An arginine on an exposed helix sat at the middle of the antibody's site on the target, an HTH hxlR-type domain-containing protein. Around it lay further arginines, polar side chains and a hydrophobic patch. All structures and binding effects described here came from computation, and none from experiment.

Target sequence: MKKTVTGCSVEEAMHLLGGRWRLLIVSYLVDGPQRFNELRRLMPGISQRMLTLDLRALEEAGLIKRTVYPTVPVKVEYSLTEDGSRLEKVVAVVKEFGLWLKDRDAQAADARDSSPELVI

Starting antibody Fv: VH: EVQLVESGGGLVQPGGSLRLSCAASGFTISDYEINWVRQAPGKGLEWVGQILPITDDSTTHYAESVKGRFTISRDDSKNSLYLQMNSLKTEDTAVYYCARLDIPSPPSQDYWGQGTTVTVSS VL: DIVMTQTPLSLSVTPGQPASISCKSSQSLLPYMGRIFFNWVLQKPGQSPQRLIYEASNRDSGVPDRFSGSGSGTDFTLKISRVEAEDVGVYYCMQPTDVWTFGQGTKLEIK

This is the structural model for those sequences.
Amino acid sequence: MKKTVTGCSVEEAMHLLGGRWRLLIVSYLVDGPQRFNELRRLMPGISQRMLTLDLRALEEAGLIKRTVYPTVPVKVEYSLTEDGSRLEKVVAVVKEFGLWLKDRDAQAADARDSSPELVI
Amino acid sequence: EVQLVESGGGLVQPGGSLRLSCAASGFTISDYEINWVRQAPGKGLEWVGQILPITDDSTTHYAESVKGRFTISRDDSKNSLYLQMNSLKTEDTAVYYCARLDIPSPPSQDYWGQGTTVTVSS
Amino acid sequence: DIVMTQTPLSLSVTPGQPASISCKSSQSLLPYMGRIFFNWVLQKPGQSPQRLIYEASNRDSGVPDRFSGSGSGTDFTLKISRVEAEDVGVYYCMQPTDVWTFGQGTKLEIK
């Protein structure tokens, strides 16, 4: 099903990767396989319902896979597929922007703290 | 057809123990979230706890009123789950239901068992 | 835990007339990827509970179109456009995130 309005490739990507958690999930999977509860602990604001929905969406899109290990108890891990590994570059660019944004906001806060002193 | 059937209810004294069963047919129980919900006589519905599918690490969660006393487990070979109830109190008296909540994908439907009655009384 | 508060707790309706039940959550139930984790459940006399509405506004399979759900944030409403005798029972709102919580229930009766 196609939900895009503009036909733009950015819209196409955001249809899949939108939301608060999907790229963050992918970012943790770049570093290696993760279990459901490991992802949950890495993201303290996500509910189990949200994580389940996002993992199913990413899996249906072919970007992540589950691997069932026949241990006792049975263990299920999530990892990136070959297609999903293409997101590593996307995650890296988003992280760079996020670091820039944090630095910008810290500088704005420092400038405000300095200004009251000059007025006095 | 999808069915859930609870069993194991009965009369028990305060401080006693009881194990409820929920037998599933028509689906693989480990693929779905299953919840226990109870209803005290003349009262509303109260969530007891849940077990998540195997893809979600079979994680269990419990209502605060039963934490430490109740344990949910699943036996995949019997396609069943269990509610082990220990240190029972009179306020645990209720009809207990197991329910499968689908994460919605049309056509959508939930499934509930018929309930099993637990009476905790001296 | 998110507290769900229903009003009214009891409702007596003449057949063919509309009915409306309100539910207020103690915390905003914000959409996630366009999905709202809020349901309406009906328990008919002598029966197990059965979900009517999922995700605030979607009817479950087999639910008549005279039932409609709406709302967002903290305020949710179930409406029955024309109450029928088979609609009697207790209606519960609930949210199924990590910990499920139910409203107190609204008993619907026919006058």

Residues are numbered sequentially along each chain, not by an antibody scheme. Antibody residues are marked heavy or light, and all others belong to the target.

The first step was light Thr97→Asp in CDR-L3, where the threonine had hydrogen-bonded to target Gln48 through its backbone. The predicted outcome, relative to the starting design, was a large gain, and the variant became the current lead. The aspartate hydrogen-bonded to Ser47 and the backbone of Arg49, the central arginine, and rested against that residue. A carboxylate probably suited this spot because the start of a helix offers unpaired backbone amides.

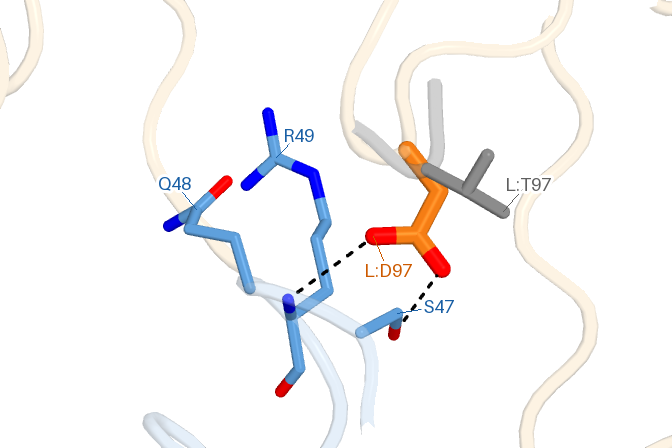
Light Thr97→Asp beside target Ser47, Gln48 and Arg49, with the old side chain gray, the new one orange and target residues blue. Here and below, any dashes link polar atoms that lie close in one sampled model; the discussion ignores those that don't recur across predictions.

Light Asp97→Glu lengthened the side chain that had engaged Ser47 and Arg49. The mutation was expected to weaken binding and was not kept. Glutamate still bonded to Ser47 but lost its hold on Arg49, suggesting that the placement of the carboxylate mattered as well as its charge.

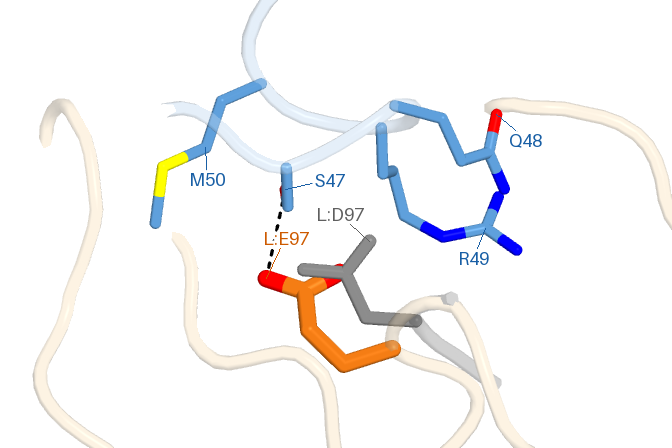
Light Asp97→Glu with target Ser47, Gln48, Arg49 and Met50.

Light Asp97→Val put a nonpolar branch in place of the same partner of Ser47 and Arg49. Set against the current lead, this variant was modelled as a much weaker binder. Valine only grazed Ser47, Gln48 and Arg49, while the light Asp98 salt bridge to Arg40 and the heavy Ile103 contact with Leu53 disappeared. The position seemed to need a hydrogen-bond acceptor, and aspartate stayed.

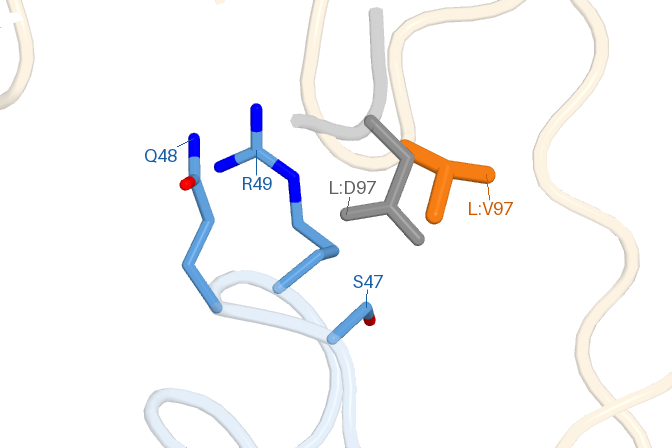
Light Asp97→Val with target Ser47, Gln48 and Arg49.

In CDR-H3, heavy Ile103→Asp replaced a residue that had lain against Arg49, Thr52 and Leu53. Predicted binding persisted essentially unchanged, and isoleucine was retained. The aspartate leaned on Arg56 and formed a salt bridge with it, which plausibly offset the lost nonpolar contact.

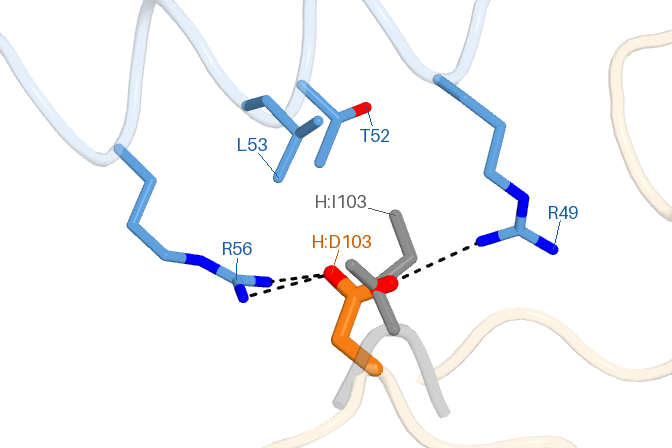
Heavy Ile103→Asp with target Arg49, Thr52, Leu53 and Arg56.

Light Pro96→Asn altered a CDR-L3 residue that had both touched Arg49 and bonded to it through the main chain. With asparagine in place, the target was predicted to be engaged less well than by the current lead. The main-chain bond survived, but neither light residue 96 nor light Asp97 still packed against Arg49, and nearby hydrogen bonds were rearranged. Proline, which was kept, may have held the loop in a shape that served its neighbours.

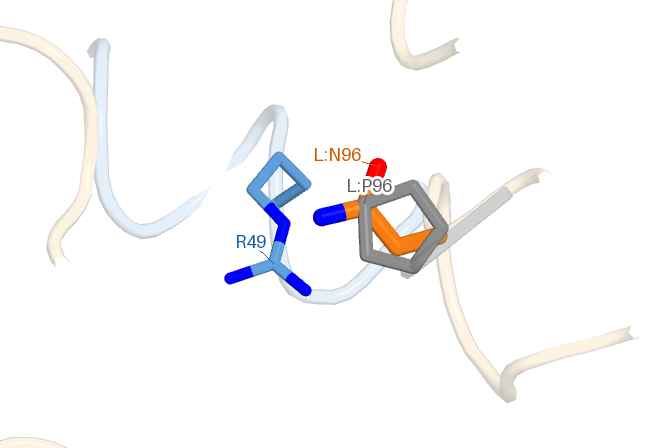
Light Pro96→Asn with target Arg49.

Heavy Asp57→Phe came next, in CDR-H2. The aspartate had formed a salt bridge with Arg35 and hydrogen bonds to the backbone of Phe36 and Asn37. The computed outcome was a large loss against the current lead, which stood. The variant could not be placed reliably on the target, so its contacts were unknown, but a bulky ring would be unable to supply those polar interactions.

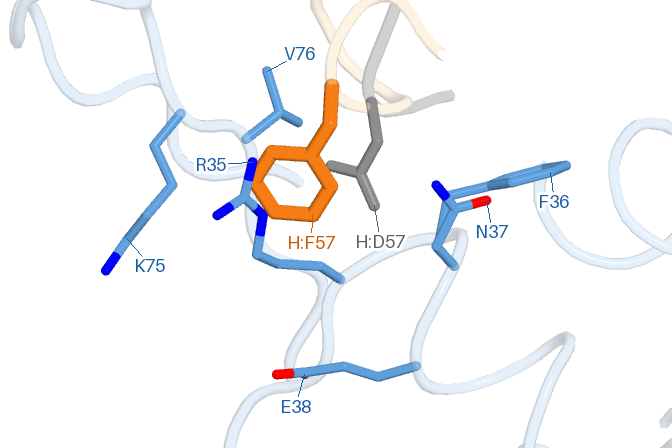
Heavy Asp57→Phe, laid onto the earlier design's pose, near target Arg35, Phe36 and Asn37.

Heavy Asp56→Lys reversed the charge of the adjacent residue, which had touched Phe36 and hydrogen-bonded to Thr52. This mutation was expected to strengthen binding and was carried into the current lead. Lysine preserved those interactions and also lay along Gln48, bonding to it. Elsewhere, heavy Glu33 gained a bond to Gln48, light Met33 shifted from Gly18 and Gly19 to Arg22 and Leu53, and heavy Ile103 left Leu53. On so basic a surface, greater reach was a likelier explanation than positive charge.

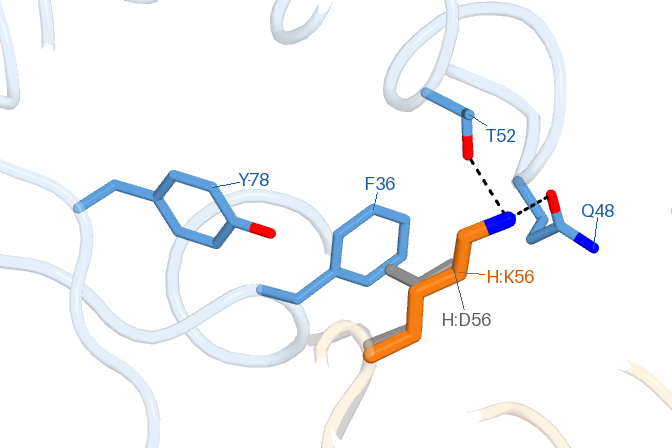
Heavy Asp56→Lys with target Phe36, Gln48, Thr52 and Tyr78.

Heavy Thr55→Ser removed a methyl group from a residue that had rested on Arg66 and made a backbone hydrogen bond to Tyr78, both in target strands. The variant was modelled as roughly equivalent to the current lead and was not adopted. Serine kept the bond but gave up the Arg66 contact, which apparently contributed little.

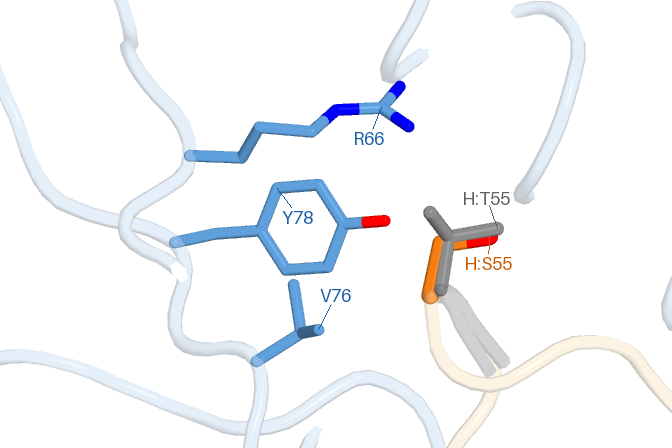
Heavy Thr55→Ser with target Arg66, Val76 and Tyr78.

Further along CDR-H2, heavy Thr59→Asn exchanged a hydrogen-bond partner of Asn37. Predicted binding deteriorated, so threonine remained. Asparagine bonded to Asn37 too, and the contacts did not explain the difference.

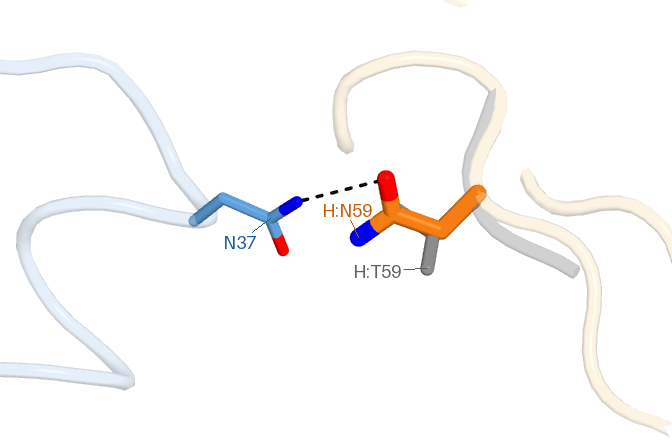
Heavy Thr59→Asn with target Asn37.

In CDR-L1, light Phe37→Gln replaced a ring that had packed against Arg49 and Leu53. With glutamine there, the target was computed to be engaged far worse than by the current lead, and the mutation was dropped. No dependable model of the complex emerged. A flexible amide was presumably a poor substitute for a flat surface against leucine and the aliphatic stem of arginine.

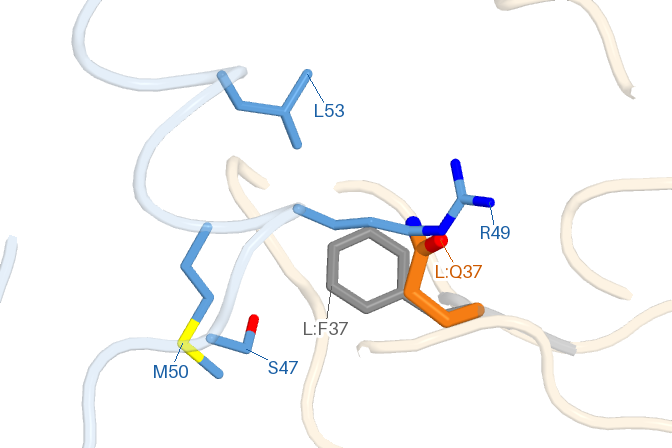
Light Phe37→Gln, laid onto the earlier design's pose, with target Ser47, Arg49, Met50 and Leu53.

Light Tyr32→Phe removed the hydroxyl from a CDR-L1 residue that had nestled against Trp21, Met50 and Asp54 and hydrogen-bonded to Asp54. The predicted outcome was a large loss, and tyrosine stayed. The variant's binding geometry was uncertain, but since only the hydroxyl differed, its bond to Asp54 was probably an important anchor.

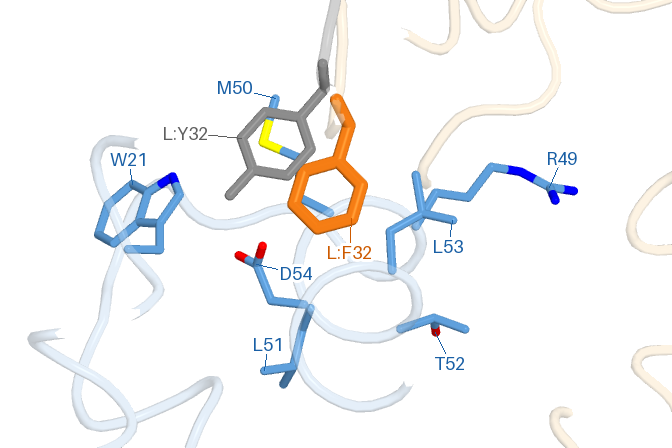
Light Tyr32→Phe, laid onto the earlier design's pose, near target Trp21, Met50 and Asp54.

Light Asp98→Glu extended a CDR-L3 acid that had paired with Arg40, touched Ser47 and bonded to the Gln48 backbone. The mutation was expected to leave binding about the same, and the current lead was unchanged. Glutamate reproduced these interactions, although light Asp97 lost its bond to the Arg49 backbone. Extra length seemed easier to accommodate here than at light position 97, perhaps because Arg40 was a flexible partner.

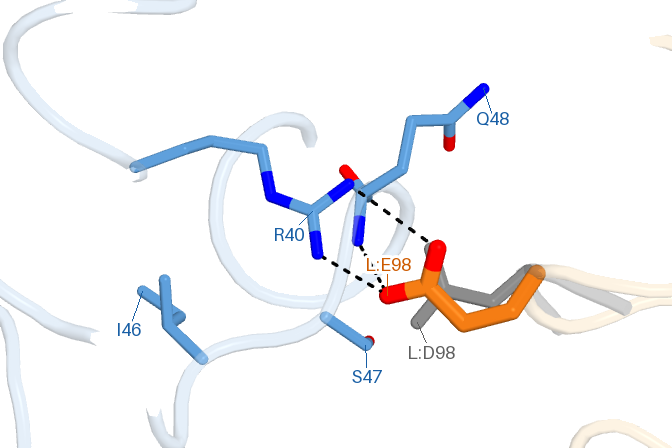
Light Asp98→Glu with target Arg40, Ile46, Ser47 and Gln48.

Heavy Lys56→Gln substituted a neutral amide for the lysine that had contacted Phe36 and hydrogen-bonded to Gln48 and Thr52. Set against the current lead, the variant was predicted to be a stronger binder and took its place. Glutamine kept the hydrogen bonds and still lay against Phe36 and Gln48. Heavy Leu101 gained a backbone bond to Arg49, heavy Ile103 returned to Leu53, and light Met33 traded Leu53 for Gly18. Glutamine probably offered the reach that aspartate lacked without bringing lysine's charge to an arginine-rich surface.

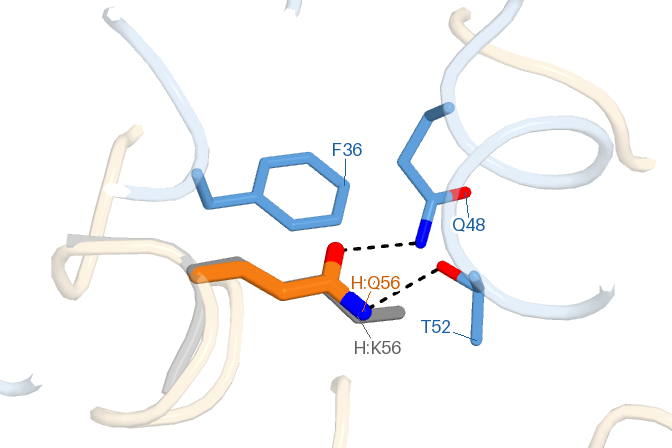
Heavy Lys56→Gln with target Phe36, Gln48 and Thr52.

Light Phe37→Asn placed a short amide where the ring had met Arg49 and Leu53. Modelled binding deteriorated sharply, and phenylalanine was retained. Asparagine touched and hydrogen-bonded to Arg49, which also gained a salt bridge with light Glu55. However, the new residue missed Leu53, light Arg35 came close to the like-charged Arg49, and the bonds from heavy Gln56 to Gln48 and heavy Leu101 to Arg49 were lost. Together with the glutamine variant, this suggested that polar contacts could not replace the ring's packing.

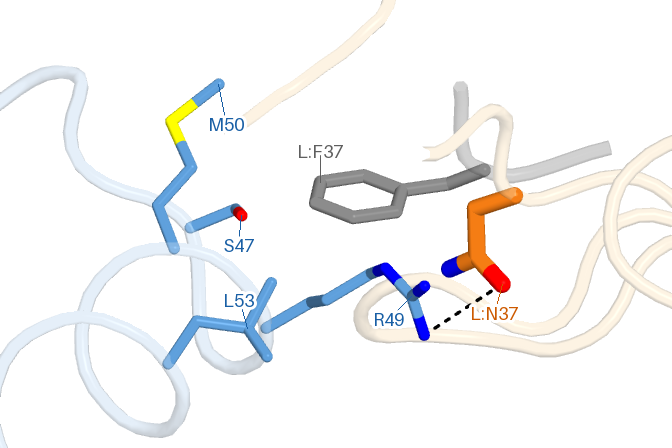
Light Phe37→Asn with target Ser47, Arg49, Met50 and Leu53.

The best design of the series carried light Thr97→Asp + heavy Asp56→Gln. It was predicted to bind far better than the starting antibody, and its interface was modelled with confidence.

Final antibody Fv: VH: EVQLVESGGGLVQPGGSLRLSCAASGFTISDYEINWVRQAPGKGLEWVGQILPITQDSTTHYAESVKGRFTISRDDSKNSLYLQMNSLKTEDTAVYYCARLDIPSPPSQDYWGQGTTVTVSS VL: DIVMTQTPLSLSVTPGQPASISCKSSQSLLPYMGRIFFNWVLQKPGQSPQRLIYEASNRDSGVPDRFSGSGSGTDFTLKISRVEAEDVGVYYCMQPDDVWTFGQGTKLEIK

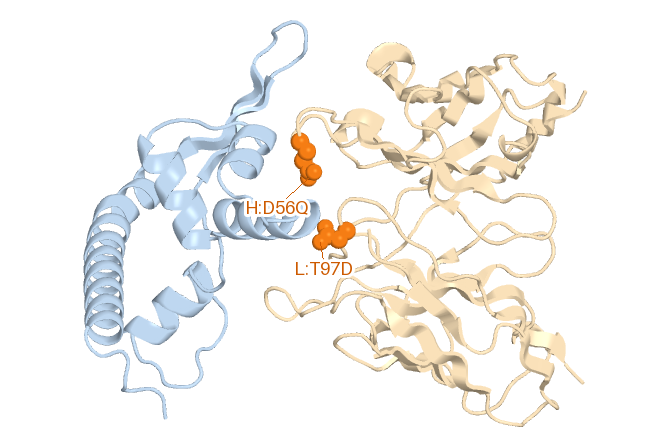
The whole final complex, with the target pale blue, the antibody pale orange and side chains that differ from the start as orange spheres.

Overall, the predictions favored a binder that met this basic surface with precisely placed acids: aspartate at light 97 for Ser47 and the Arg49 backbone, aspartate at heavy 57 for Arg35 and the Asn37 backbone, and either acid at light 98 for Arg40. They favored aromatic residues over the hydrophobic patch, with light Phe37 against Arg49 and Leu53, and light Tyr32 against Trp21 and Met50, its hydroxyl reaching Asp54. Heavy 56 did best with a neutral polar side chain long enough to bridge Gln48 and Thr52. Light Pro96 and heavy Thr59 were preferred to asparagine, whereas heavy 55 tolerated serine and heavy 103 aspartate. The changes to avoid, by these predictions, were nonpolar replacements for the anchoring aspartates, a longer acid at light 97, amides at light 37 and removal of the light Tyr32 hydroxyl.